# Side-chain replacements in a minibinder against a Pseudomonas cupin

The target was a cupin domain-containing protein from an unclassified Pseudomonas.

Target sequence: MSNTIHFKRDEMVYSSYGGQPLNRAAICRLVGTDESQTMGAGIAYFDDISINWTVLYDELIVVLEGEFELVLGETTIAAKPGDVIWIPEKTPLAYSGKKAKVFYALYPVNWSN

Starting binder sequence: QKVKLSNDDRAFIMKAFVKAGDIEAVYAEIQKIKDKFTKEEFEILKKQAKEEYEEFLKMKDPQ

Structure prediction before any mutation:
């Protein structure tokens, strides 16, 4: 069952991401498998950290605050608020940033199954 | 010492980490791509994967 949900900014609760302290890497998962059969979405925060990953989904990222950094092998993309990054599945990367807050959307939401 | 992996193989191994319940399940999945490597390379890959799986578990189950 799927309903329209208003996620209010002041009601979002963040948890640690990637085994890191909350002030270094955090995530607020908004749309997961409970809400959706297709896409997932949330907010992530990165500060002075680098989280290695290989995405198992297609991902779009919109930078909301700070400077988001995406490490792609030997290059690093530095993105500012309002910038959008497309990341196809199977991309090895690292998420990083300087007080960076990003909105992400991904497909498929059940990538971990 | 590391084995160089294509993006497809990296993603395959990462999926194995996500779905596995233990290192033996990871090894079983990696065995499926054994023929892409020499015997020496495959042994290095298994050691590399074990170390990476142990790090993955720390990320997946934050303290």
């Amino acid at each position: 069952m799927s309903n329209t949900i208003h996620f209010k900014r002041d009601e979002m609760v963040y948890s640690s991401y990637g085994g890191q302290p909350l002030n270094r890497a955090a995530i607020c998962r908004l749309v997961g498998t409970d809400e959706s059969q297709t896409m997932g979405a949330g907010i992530a925060y990165f500060d002075d950290i680098s989280i290695n990953w290989t995405v198992l989904y297609d991902e779009l990222i919109v930078v909301l605050e700070g400077e988001f950094e995406l490490v792609l092998g030997e290059t690093t993309i530095a993105a500012k608020p309002g910038d959008v990054i497309w990341i196809p599945e199977k991309t090895p990367l690292a998420y990083s940033g300087k007080k960076a807050k990003v909105f992400y959307a991904l497909y498929p939401v059940n990538w971990s199954n | 010492q590391k084995v160089k992996l294509s993006n497809d193989d990296r993603a395959f191994i990462m999926k194995a980490f996500v779905k596995a319940g233990d290192i033996e399940a990871v090894y079983a999945e990696i065995q499926k791509i054994k023929d892409k490597f020499t015997k020496e390379e495959f042994e290095i890959l298994k050691k590399q994967a074990k170390e990476e799986y142990e790090e993955f578990l720390k990320m997946k189950d934050p303290q």

All structures were computed rather than measured, and each outcome came from comparing the predictions for two designs.

## 1. K19T and M59I

Binder K19, in helix 1, lay against target N113, and M59, in helix 3, against target G18. Replacing both left predicted binding essentially unchanged, and the starting sequence remained the working design. T19 only grazed target S112, while I59 kept the G18 contact, suggesting that the long lysine contributed little.

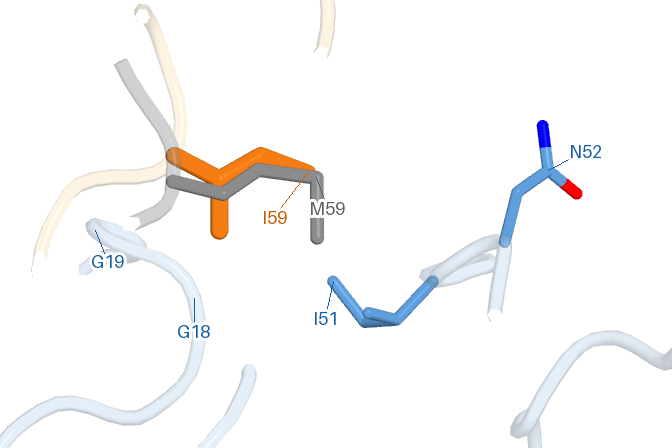
M59I beside target G18, G19, I51 and N52, with the old side chain in gray, the new one in orange and target residues in blue. The close-ups each come from a single predicted structure, whose polar contacts are dashed; a bond that most other predictions lack is treated as absent in the text.

## 2. M59F

This mutant changed only M59, the binder residue resting on target G18. Predicted binding was improved, and M59F was carried forward. F59 packed against target Q20 and I51, and the binder's terminal Q63 reached target Y104. The ring probably found more nonpolar surface on isoleucine than a glycine could offer.

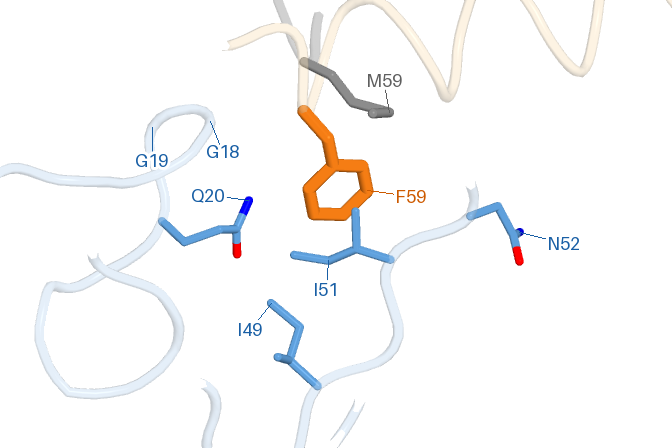
M59F with target G18, Q20, I51 and N52.

## 3. M14F, E55Q, F56M and K60S

Binder M14, in helix 1, packed against target W53, T54 and L56. In helix 3, F56 also touched W53 and E55 had no steady partner, while K60, in the following loop, brushed target G18. Predicted binding was greatly reduced, and no reliable pose emerged. Altering two neighbors of W53 at once may have disrupted the hydrophobic center, but no single replacement could be blamed.

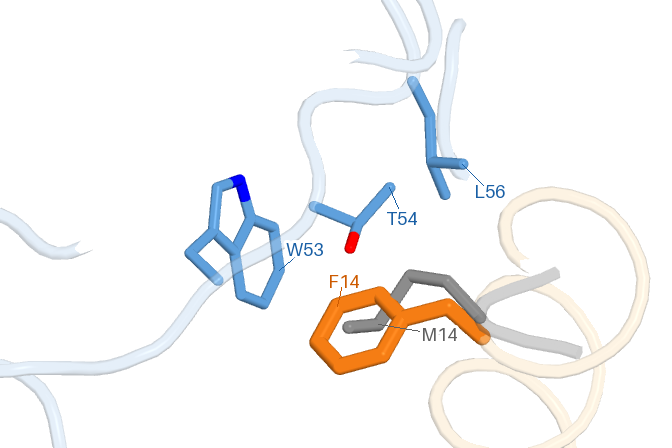
M14F with target W53, T54 and L56.

## 4. M14I and K19M

Both replacements fell in helix 1, where M14 covered target W53, T54 and L56 and K19 met target N113. The pair sharply reduced predicted binding, leaving the binder without a dependable placement. Isoleucine branches close to the backbone and may have fitted that patch poorly, although K19M could also have contributed.

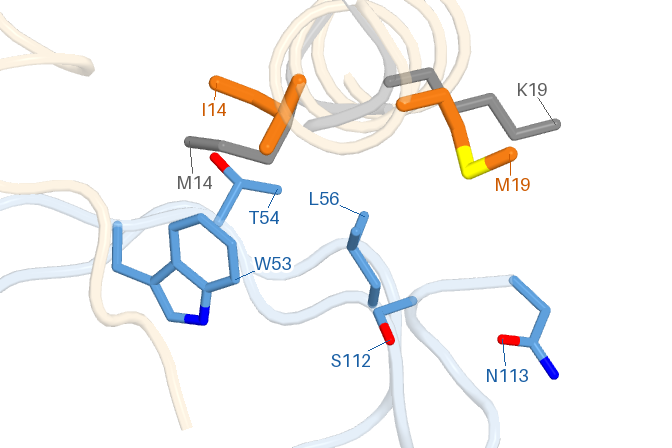
M14I and K19M with target W53, T54, L56, S112 and N113.

## 5. V18L

In the working design, V18 of helix 1 touched target W53, W111 and S112. With leucine there, predicted binding was reduced. L18 exchanged W53 for target L56 and the pose shifted: binder F59 left Q20 and gained Y17 and G18, and Q63 lost Y104. The extra carbon apparently could not be accommodated in this arrangement without moving the binder.

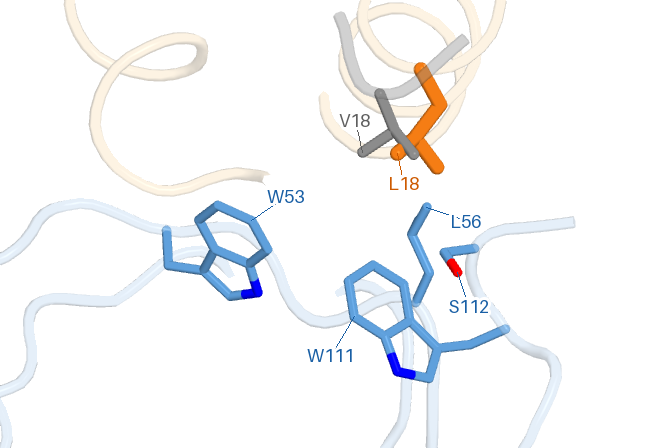
V18L with target W53, L56, W111 and S112.

## 6. K19Y and K58S

This mutant removed two binder lysines: K19, beside target N113, and K58 in helix 3, which skimmed target G18 and Q20. A large reduction in predicted binding followed, and the complex could not be modelled with confidence. The modest original contacts did not explain so large a loss.

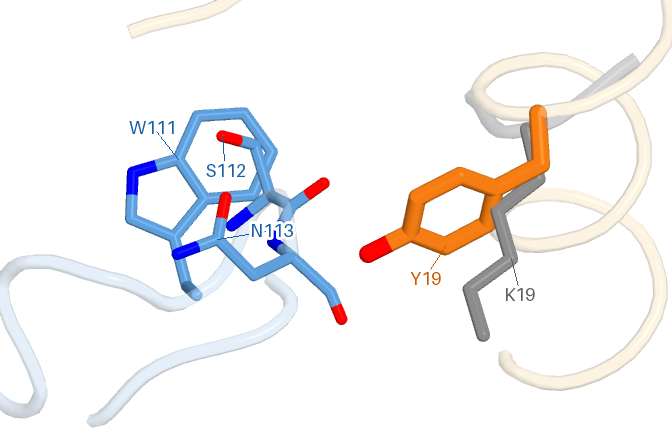
K19Y with target W111, S112 and N113.

## 7. M14Q and P62S

Binder M14 sat on target W53, T54 and L56, and P62, in the C-terminal loop, on target W111. Predicted binding was reduced. Q14 kept all three neighbors and S62 hydrogen-bonded to the backbone of target G19, but F59 lost I51 and Q63 lost Y104. A polar amide may have suited the largely hydrophobic patch less well, though its effect was not isolated.

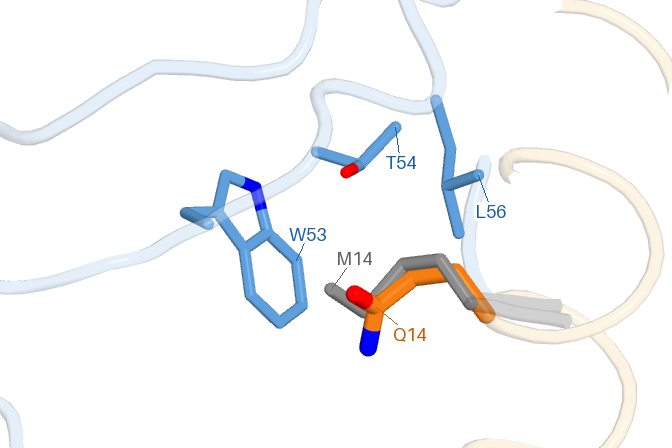
M14Q with target W53, T54 and L56.

## 8. A11P

Binder A11 lay within helix 1, against target K90. This single replacement greatly reduced predicted binding, and no credible pose remained. Proline lacks the amide hydrogen needed for helical hydrogen bonding, so it probably distorted the helix that carried much of the interface.

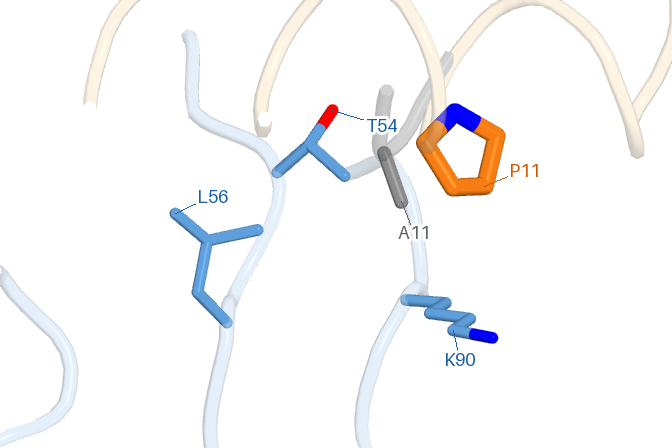
A11P with target T54, L56 and K90.

## 9. M14L, K15G, F56Y and Q63K

Binder M14 touched target W53, T54 and L56, with K15 of the same helix also on L56. F56 met W53, and the terminal Q63 met target I27 and Y104. Together the replacements reduced predicted binding.

L14 and Y56 kept their predecessors' partners, but G15 scarcely reached L56, and R10 lost target P92. K63 gained extensive contacts, including a salt bridge to target E59 and hydrogen bonds to Y95 and R29. These gains may have been outweighed by glycine, which removes a side chain and tends to destabilize helices.

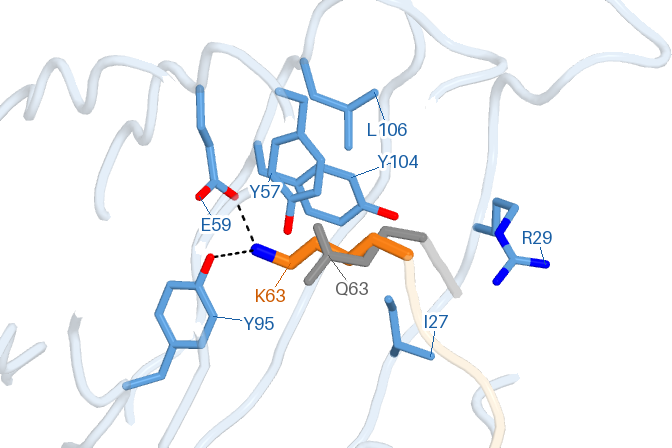
Q63K with target I27, R29, E59, Y95 and Y104.

## 10. N7S

Near the start of helix 1, binder N7 rested against target P92. Shortening it to serine reduced predicted binding. S7 lost P92 and only brushed target K90, suggesting that the reach of asparagine helped to seat this end of the helix.

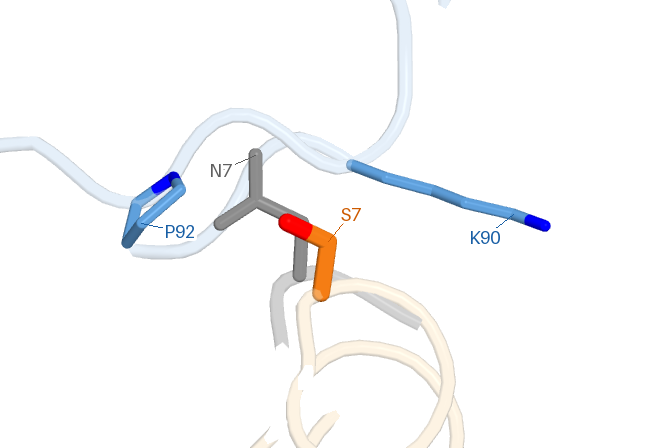
N7S with target K90 and P92.

## 11. M14Y, K15Y, D61G and P62Q

In helix 1, M14 packed on target W53, T54 and L56, and K15 on L56. In the binder's terminal loop, D61 lightly touched target Y17, G18 and R29, and P62 lay on W111. Predicted binding was improved, and this mutant became the working design.

Both tyrosines kept the earlier packing, and Y15 added a hydrogen bond to target E89. The G61 backbone bonded to target R29, while Q62 touched Y17 and bonded to the backbone of S16 and G18. The pose shifted, bringing binder F56 onto W111 and breaking the salt bridge from D8 to target K90. Broad rings and a more flexible tail plausibly helped, but the credit could not be divided.

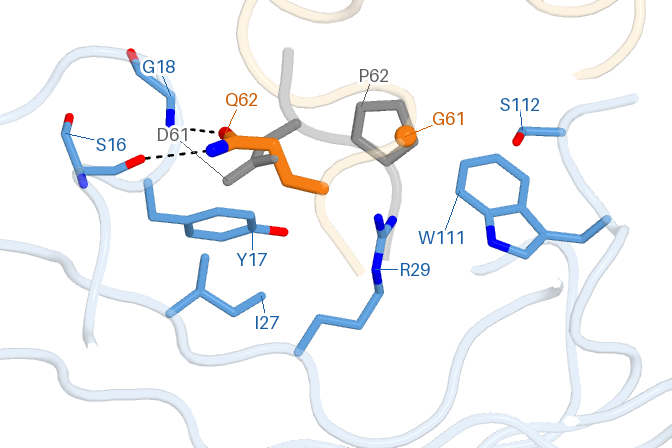
P62Q and D61G with target S16, Y17, G18, R29 and W111.

## 12. R10Q and F59M

Binder R10, in helix 1, touched target P92, while F59 now contacted target Y17, G18, I51 and W53. The pair improved predicted binding, and both replacements were kept. Q10 reached T54 as well as P92, M59 retained every partner except G18, and Y15 lost its bond to E89. Removing a positive charge near target K90 may have helped, or flexible methionine may have suited the shifted pose, even though phenylalanine had been favored earlier.

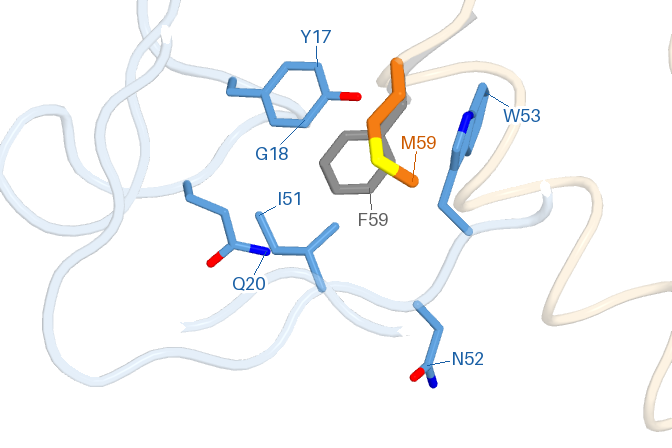
F59M with target Y17, G18, I51 and W53.

## 13. Q10A, Y15L, K60G and Q62F

Binder Q10 contacted target T54 and P92, and Y15 contacted L56 and K90. In the tail, K60 lay on target S112, and Q62 bonded to the backbone of S16 and G18. Predicted binding was markedly reduced.

A10 barely reached its partners, L15 kept only L56, and G60 made no steady contact. F62 gave up the glutamine's hydrogen bonds but lodged among target residues including Y17, I27, F46, Y95 and Y104. That burial apparently failed to offset the thinner packing elsewhere, which included F56 leaving W111 and M59 leaving Y17.

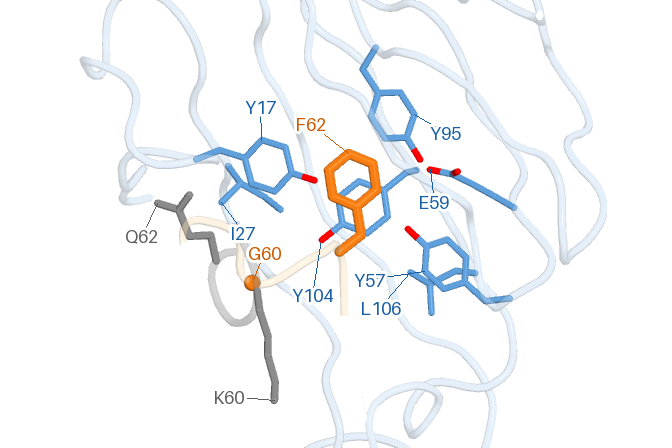
Q62F and K60G with target Y17, I27, Y95 and Y104, the old binder laid onto the new pose.

## 14. Q10F, Y14I, Y15F and F56H

Binder Q10, Y14 and Y15 together covered target W53, T54, L56, K90 and P92, while F56 touched W53 and W111. Replacing all four greatly reduced predicted binding and yielded no trustworthy pose. Isoleucine at position 14 again accompanied a collapse, consistent with a poor fit, but it was never tested alone.

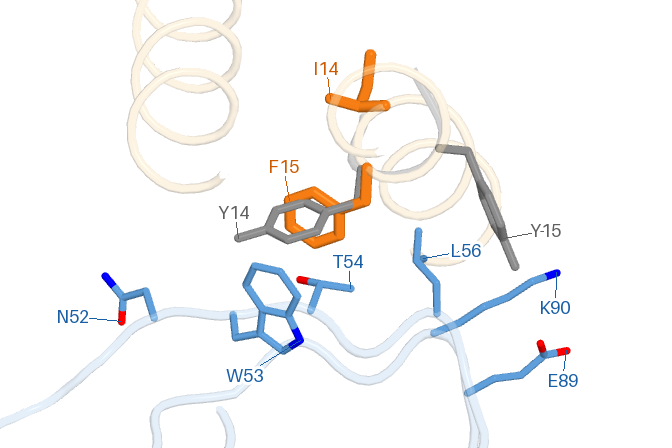
Y15F and Y14I with target W53, T54, L56, E89 and K90, the mutant laid onto the earlier design's pose.

## 15. V18L

Binder V18 now touched only target W111 and S112. This time leucine left predicted binding about the same, and valine was retained. L18 added target L56, while binder F56 lost W111, so gain and loss may have cancelled. The contrast with mutant 5 suggested that tolerance for leucine depended on the surrounding residues and pose.

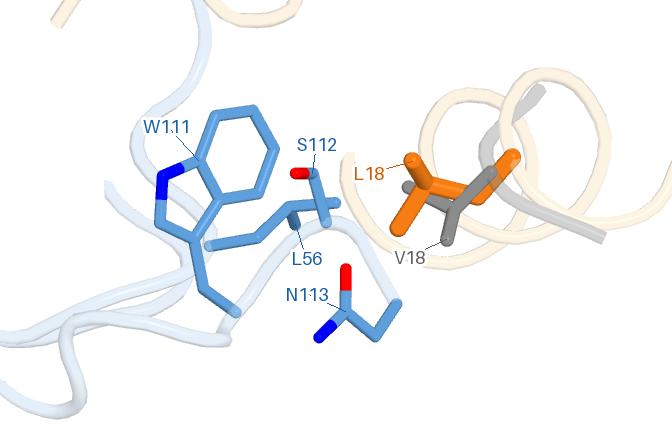
V18L with target L56, W111, S112 and N113.

## 16. K4R, N7M, A11L and F56K

Binder K4, in the N-terminal loop, grazed target E74. N7 met target P92, A11 met K90, and F56 lay against W53 and W111. Predicted binding was severely reduced, with the binder's position left uncertain. Crowding at position 11 and a charge in place of the ring at 56 were both plausible causes.

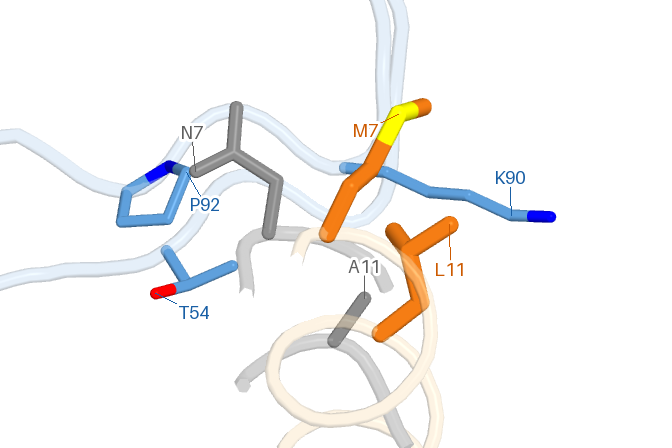
N7M and A11L with target T54, K90 and P92, the mutant laid onto the earlier design's pose.

## The final design and the target's preferences

Mutant 12 was the best overall, with a confidently modelled interface and predicted binding greatly improved over the start. It carried R10Q, M14Y, K15Y, D61G and P62Q, position 59 having returned to methionine.

Final binder sequence: QKVKLSNDDQAFIYYAFVKAGDIEAVYAEIQKIKDKFTKEEFEILKKQAKEEYEEFLKMKGQQ

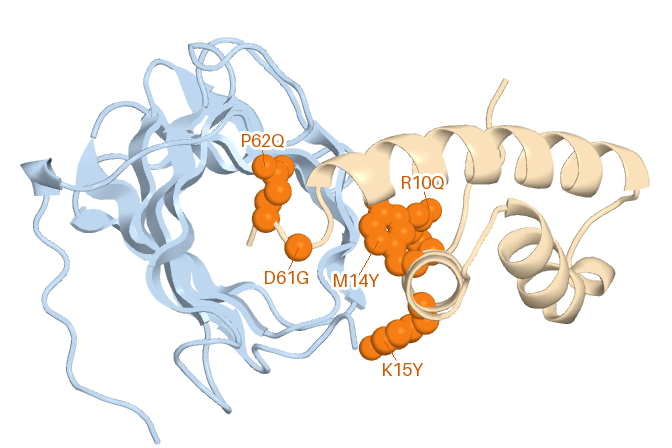
The final complex, with the target in pale blue, the binder in pale orange and side chains differing from the start as orange spheres.

The predictions favored an intact helix 1 along target W53, T54, L56, K90 and P92, with asparagine at binder position 7, glutamine at 10, alanine at 11 and tyrosines at 14 and 15. They also favored hydrophobic cover for target W111, W53 and I51, supplied by valine at 18, phenylalanine at 56 and, depending on context, methionine or phenylalanine at 59. In the tail, glycine at 61 and glutamine at 62 provided hydrogen bonds to target R29 and the S16–G18 loop. Several of these preferences rested on grouped replacements.

The clearest choices to avoid were proline at 11 and serine at 7, with leucine at 18 offering no gain. Less certainly, the predictions disfavored isoleucine at 14, replacing F56, and trading the helices' packing for extra contacts in the tail.